# Editing a minibinder against SixA

The target is the phosphohistidine phosphatase SixA from Salinicola. The site lies along its C-terminal strand, neighbouring helices and loops, and the binder is a 69-residue miniprotein.

Target sequence: MGWLAVVRHGEAGQGRPDAARQLTRRGEQEALQAGQWLASRPALSGATIWSSPYLRARQTARAIADAVDGDIETVEGVTPDDDVGALVERLTLLDVSRPLILVSHMPLVGLLTGRLTEGASHSGAMFPTAGIALLEADVWAAGCASLRAFVSPS

Starting binder: MKNVEFLFLEKENDDTYSFSFKFNDGSKDSAKLSKEQFKKLYIDFNDLKKKLNSLDSKEDIEKFLASLV

The two are predicted to dock like this:
Amino acid sequence: MGWLAVVRHGEAGQGRPDAARQLTRRGEQEALQAGQWLASRPALSGATIWSSPYLRARQTARAIADAVDGDIETVEGVTPDDDVGALVERLTLLDVSRPLILVSHMPLVGLLTGRLTEGASHSGAMFPTAGIALLEADVWAAGCASLRAFVSPS
Amino acid sequence: MKNVEFLFLEKENDDTYSFSFKFNDGSKDSAKLSKEQFKKLYIDFNDLKKKLNSLDSKEDIEKFLASLV
């Protein structure tokens, strides 16, 4: 049984280039709260943390890593406009026994969650900033996951 | 000023669905959901979060949840 936490980055401010936009103060608080919630989940003990290379995602992942005492890996293919199908193909190759926390962006986090839980090709749920979908599955493939929790800092 | 700090939608191990909320004073409460209420809240979460965050009591939250189905 495998565990995947799909996390949208915290609230980010304006700026250029888009990839360099930083968390706001509220976004930093949201990321801290997300990290605390994730750290309280025994199912995520020992999780690998994947982050988009965009600064707002890396800042969110840093807060999570500090809370779960984990290491971050910056990965390609998880930016806002990346293809959900390609991401699912990569996830299918992972060892499901190792939990994964993925810090990424709308719309990709919504599409991924919907694809894995419902097999959907349509838009998934609208994640709040620093929102978390906790998924459980035997394999990371379309329609194979159960949505165990959906969490928002307020 | 919001009274709720965290909102949780959860699927329990026996197919029981719940909505949990943690208040700013540290207290926590929950409401049982039907599967249809859970799906509605999940799909429309961002839109419904604004309404849920404006409610001051568990009773008002339960009334709102009942209106979804």

The binder's first strand pairs with the target's strand around F150 and S152, and its first helix lies alongside. All structures and binding effects here are model predictions, so experiments might show otherwise. Each trial is compared with the working design, the best so far.

## Trial 1

Problem: What follows from K to R at position 2, L to I at position 9 and Y to R at position 42?

Solution: The predicted effect is strongly negative, and no reliable pose emerges. Binder K2 has no lasting contact, but L9 rests on target F150, and Y42 covers target T113, A125, L147 and F150. Arginine probably suits this largely nonpolar patch poorly, though no edit is isolated.

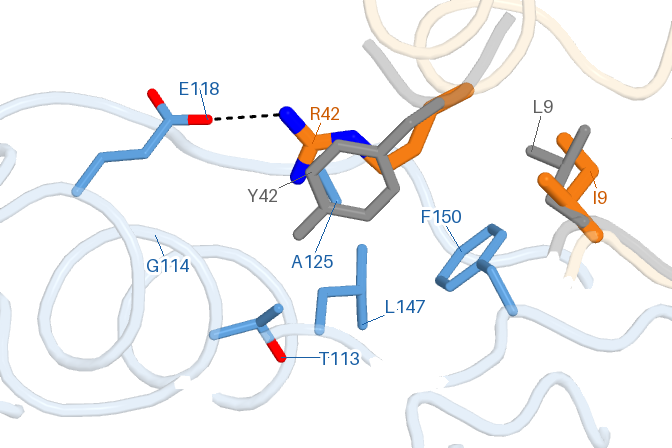
Y to R at position 42 and L to I at position 9 near target A125, L147 and F150, with old side chains gray, new ones orange and target residues blue. These views use one predicted model apiece and draw its polar contacts as dashes; the text goes by what most predictions agree on, which may be fewer bonds.

## Trial 2

Problem: What does F to I at position 8, in the first strand, do?

Solution: The variant is a far better predicted binder and becomes the working design. Both side chains touch target V151. Elsewhere, binder M1 reaches target S154 and binder N46 leaves target P128. Isoleucine favors strands and may fit more easily, but the contacts hardly explain so large a gain.

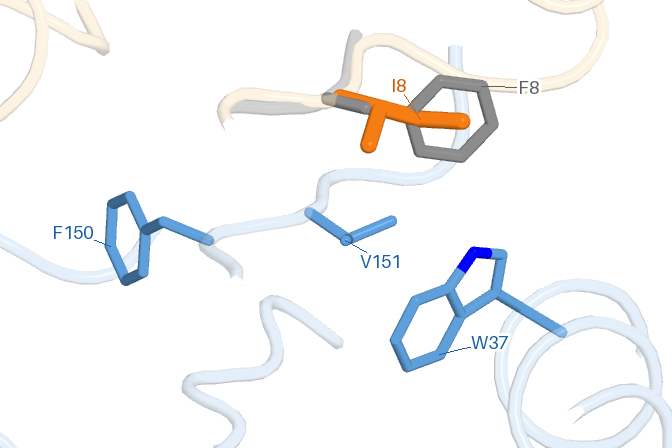
F to I at position 8, with target W37, F150 and V151.

## Trial 3

Problem: Does M to S at position 1 matter?

Solution: The predicted effect is about neutral, and M1 stays. Serine gives up methionine's contact with target S154, and binder V4 loses its backbone hydrogen bond to that residue. These terminal contacts seem dispensable.

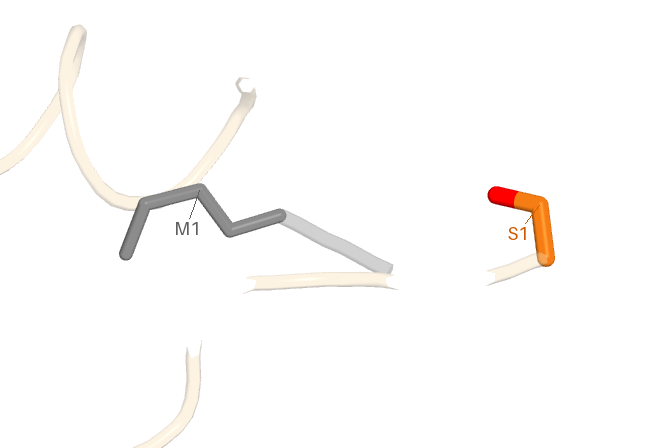
M to S at position 1, with the old binder overlaid on the new pose and no target residue nearby.

## Trial 4

Problem: How does F to L at position 6, in the first strand, fare?

Solution: The modelled interaction gets stronger, and the edit is kept. Phenylalanine touches target Q33, W37 and P153, and leucine retains Q33 and W37. Binder E5 trades a backbone hydrogen bond to target Q33 for packing against it. A smaller hydrophobic group may settle more comfortably against the target helix.

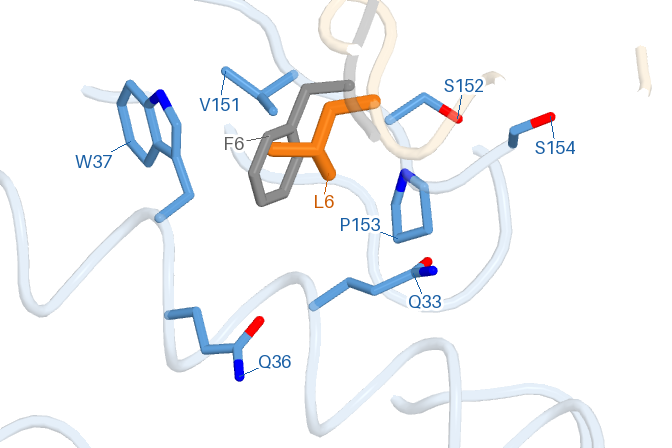
F to L at position 6, with target Q33, W37 and P153.

## Trial 5

Problem: What comes of L to E at position 7, F to L at position 45 and K to E at position 49?

Solution: By the model, the variant is much less likely to bind, and its placement is uncertain. In the working design, L7 pairs with the backbone of target S152, F45 sits against target P128, F150 and S152, and K49 hydrogen-bonds to target S152 and P153. Reduced packing or either new negative charge could be responsible.

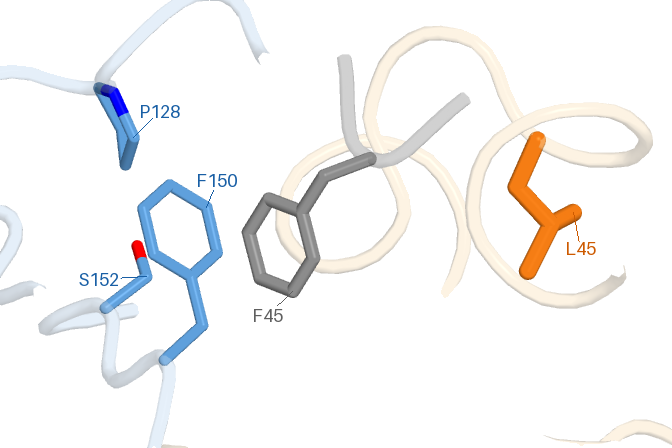
F to L at position 45, overlaid on the earlier pose, with target P128, F150 and S152.

## Trial 6

Problem: What is the effect of N to E at position 53, in the first helix?

Solution: This edit is expected to hurt greatly. Neither side chain steadily touches the target, yet binder V4, L6 and L9 lose packing with target S154, W37 and F150, respectively. The effect appears indirect, and its cause is unclear.

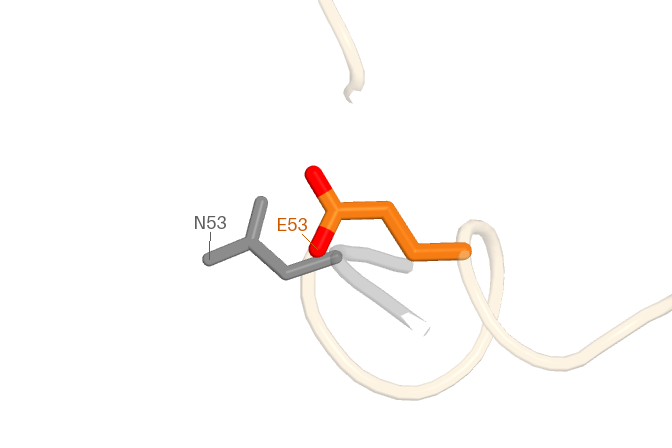
N to E at position 53, with no target residue nearby.

## Trial 7

Problem: What happens with L to V at position 7, K to Q at position 11 and N to F at position 24?

Solution: The result is a better predicted binder, and all three edits carry forward. Binder V7 keeps the backbone pairing with target S152, and Q11 keeps lysine's hydrogen bonds and packing with target R148. In a binder loop, F24 reaches target Q33, which asparagine does not. The added packing, valine's strand preference or one less positive charge beside R148 could each contribute.

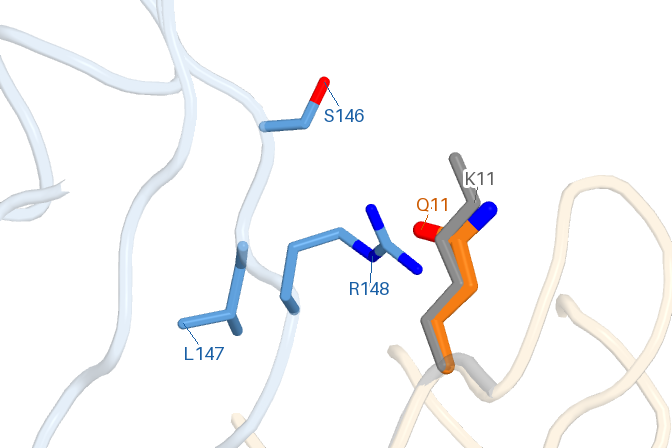
K to Q at position 11, with target S146, L147 and R148.

## Trial 8

Problem: What does S to I at position 30, in the third strand, bring?

Solution: The modelled interaction gets weaker, so S30 stays. Neither residue holds a contact with the target, leaving the decline unexplained.

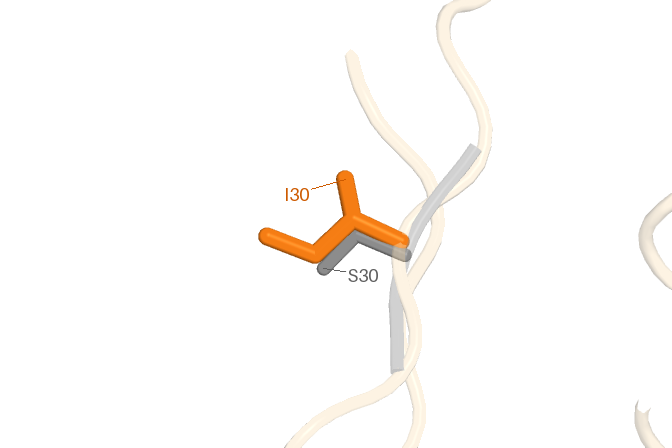
S to I at position 30, with no target residue nearby.

## Trial 9

Problem: How does the design respond to F to G at position 38, in the first helix?

Solution: The predicted effect is negative, and F38 remains. Its ring lies against target L147, a contact glycine cannot make. Binder Q11 also rearranges its hydrogen bonding to target R148. Lost hydrophobic packing and a more flexible helix are both plausible causes.

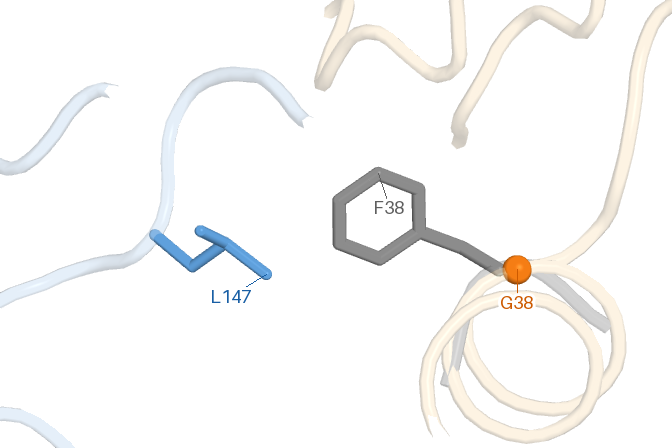
F to G at position 38, with target L147.

## Trial 10

Problem: What results from I to A at position 8, E to D at position 10 and K to Y at position 49?

Solution: The variant is a far poorer predicted binder. Binder A8 still touches target V151, but the shorter D10 loses glutamate's salt bridge to target R41. Y49 keeps the hydrogen bond to the backbone of target P153, while only packing against target S152, where lysine forms a hydrogen bond. These polar losses may matter, but their shares cannot be separated.

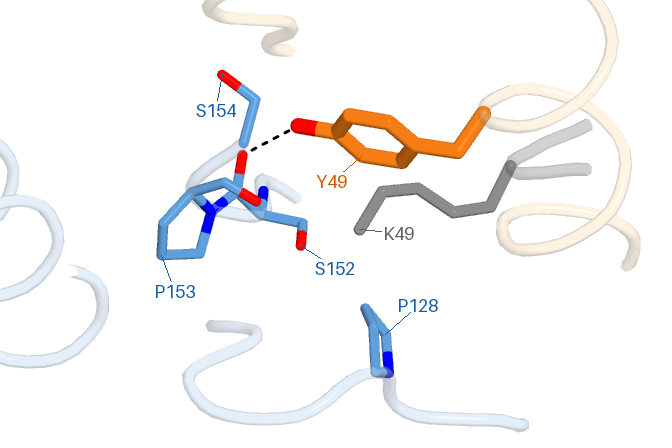
K to Y at position 49, with target P128, S152 and P153.

## Trial 11

Problem: What do E to K at position 5, D to L at position 29 and K to E at position 40 do together?

Solution: The modelled interaction is about unchanged, and none is adopted. Binder K5 still pairs with the backbone of target S154 and gains a hydrogen bond to target Q36, while the backbone hydrogen bond to target Q33 disappears. Binder positions 29 and 40 make no lasting target contact before or after.

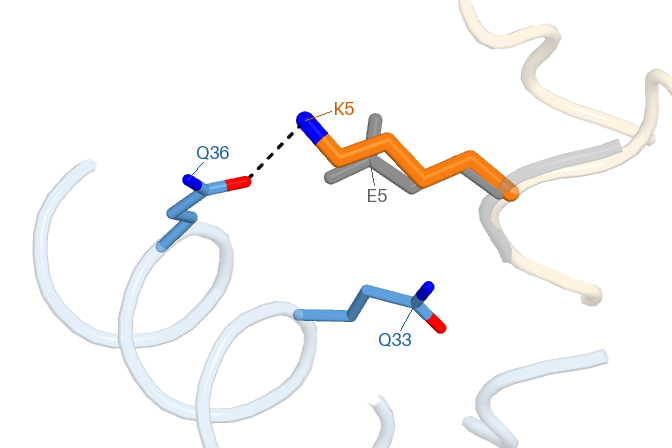
E to K at position 5, with target Q33 and Q36.

## Trial 12

Problem: Does S to T at position 57, in a loop, change anything?

Solution: By the model, binding is about as likely as before, and S57 stays. Both are small hydroxyl-bearing residues, and neither steadily engages the target.

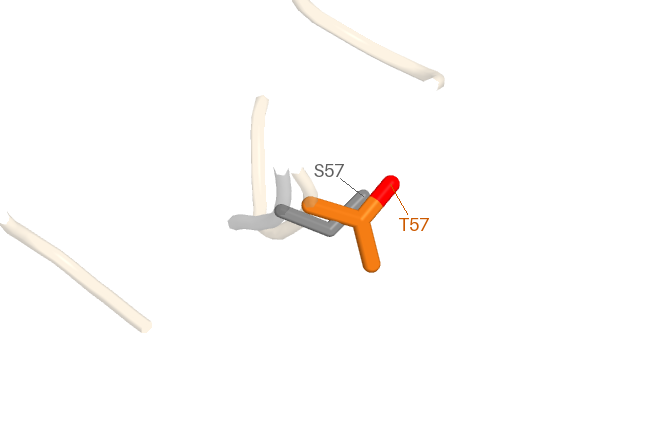
S to T at position 57, with no target residue nearby.

## Trial 13

Problem: What follows from E to Q at position 10, E to K at position 12 and K to M at position 49?

Solution: The modelled interaction gets much weaker, and the pose shifts. Binder Q10 meets target S123 in place of glutamate's salt bridge to target R41. K12 loses a marginal contact with target R148, and M49 loses lysine's hydrogen bonds to target S152 and P153. Removing acids near target arginines may be costly, but the methionine could matter as much.

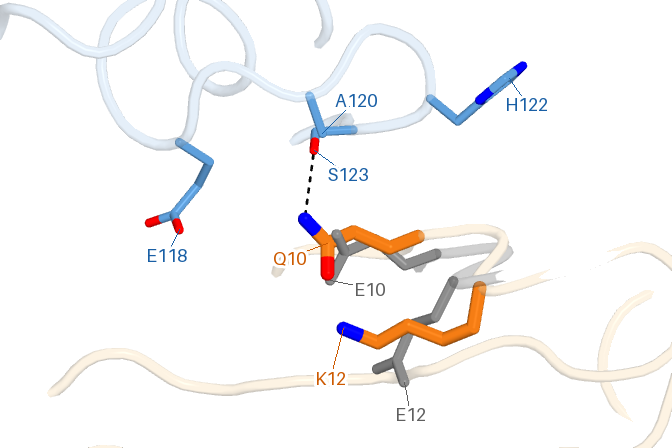
E to Q at position 10 and E to K at position 12, with the old binder overlaid on the new pose, near target H122 and S123.

## Trial 14

Problem: What does E to K at position 5 do alone?

Solution: The predicted effect is roughly neutral, so E5 stays. As in trial 11, a hydrogen bond to target Q36 replaces one to target Q33, and pairing with target S154 persists. This strand position appears to accept either charge.

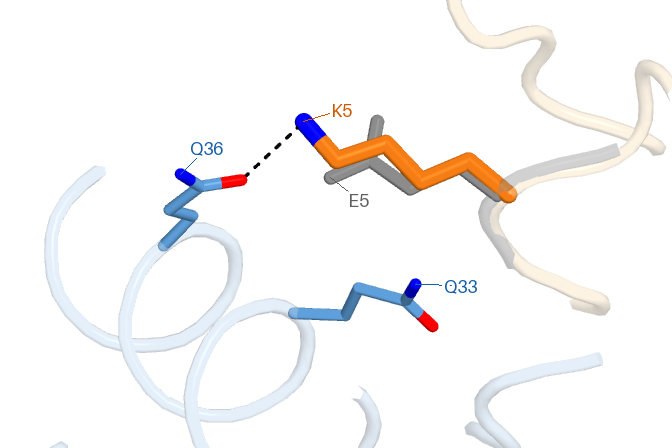
E to K at position 5, with target Q33 and Q36.

## Trial 15

Problem: How do V to F at position 4, I to M at position 8 and I to L at position 43 fare?

Solution: The variant is about as good a predicted binder, and the working design stands. Binder F4 adds a backbone hydrogen bond to target S154, M8 reaches target W37 as well as V151, and L43 grazes target A125 as isoleucine does. Binder E5 and F24 each lose an interaction with target Q33, perhaps offsetting the gains.

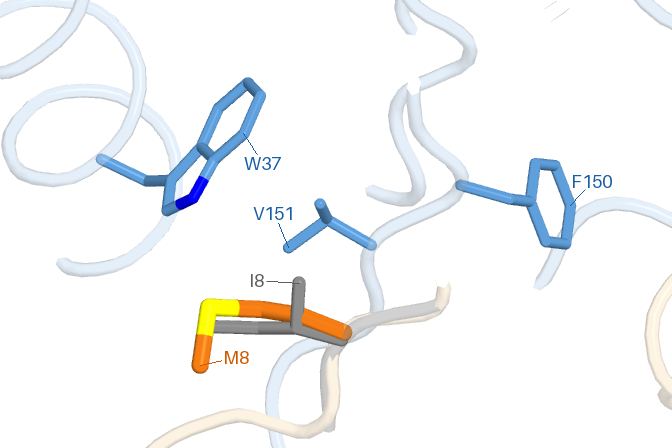
I to M at position 8, with target W37, F150 and V151.

## Trial 16

Problem: What is the effect of L to N at position 6?

Solution: The predicted effect is sharply negative, so L6 is retained. Leucine nestles against target Q33, W37 and V151, whereas asparagine makes only backbone hydrogen bonds, to target S152 and P153. Binder V4 and E5 also lose contacts. With trial 4, this suggests a preference for a medium-sized hydrophobic side chain.

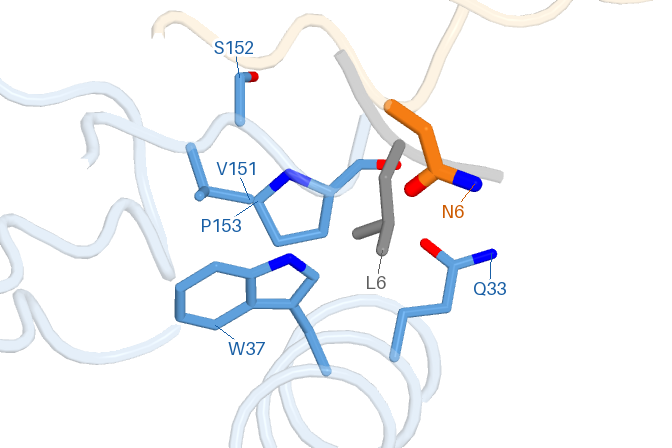
L to N at position 6, with target Q33, W37, V151 and S152.

## Trial 17

Problem: What comes of L to D at position 9?

Solution: By the model, the variant is far less likely to bind, and no dependable pose is found. Binder L9 both pairs with the backbone of target F150 and packs against that residue. Aspartate is charged and a poor strand former, so it plausibly disturbs both roles.

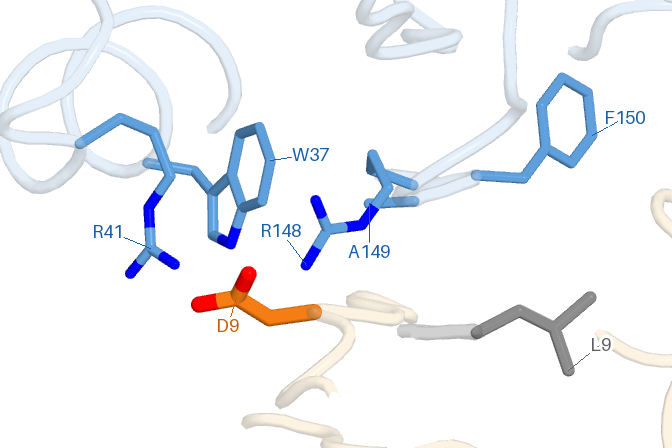
L to D at position 9, overlaid on the earlier pose, with target R148, A149 and F150.

## The final design

The best design comes from trial 7 and carries the edits of trials 2, 4 and 7. It is a far better predicted binder than the start, with a confidently modelled interface.

Final binder: MKNVELVILEQENDDTYSFSFKFFDGSKDSAKLSKEQFKKLYIDFNDLKKKLNSLDSKEDIEKFLASLV

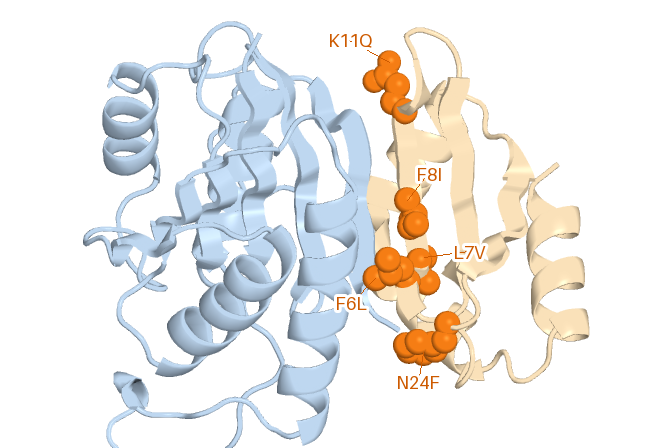
The final complex, with the target pale blue, the binder pale orange and side chains that differ from the start as orange spheres.

## What this target wants

The predictions favor a binder strand whose positions 5, 7, 9 and 11 pair with the backbone of target S154, S152, F150 and R148. Along it, they favor aliphatic side chains: L6 against target Q33, W37 and V151, I8 on V151 and L9 on F150. Binder position 5 accepts either glutamate or lysine.

On the binder's helix, they favor keeping aromatic F38 against target L147. Aromatic Y42 and F45 cover target F150 and its surroundings, E10 forms a salt bridge with target R41, and K49 hydrogen-bonds to target S152 and P153. These four look worth keeping, though they are changed only alongside other edits. Likewise, V7, Q11 and F24 are supported only as a group.

The predictions disfavor asparagine at binder position 6, aspartate at 9 and glycine at 38. They also disfavor isoleucine at 30 and glutamate at 53, even though neither steadily touches the target.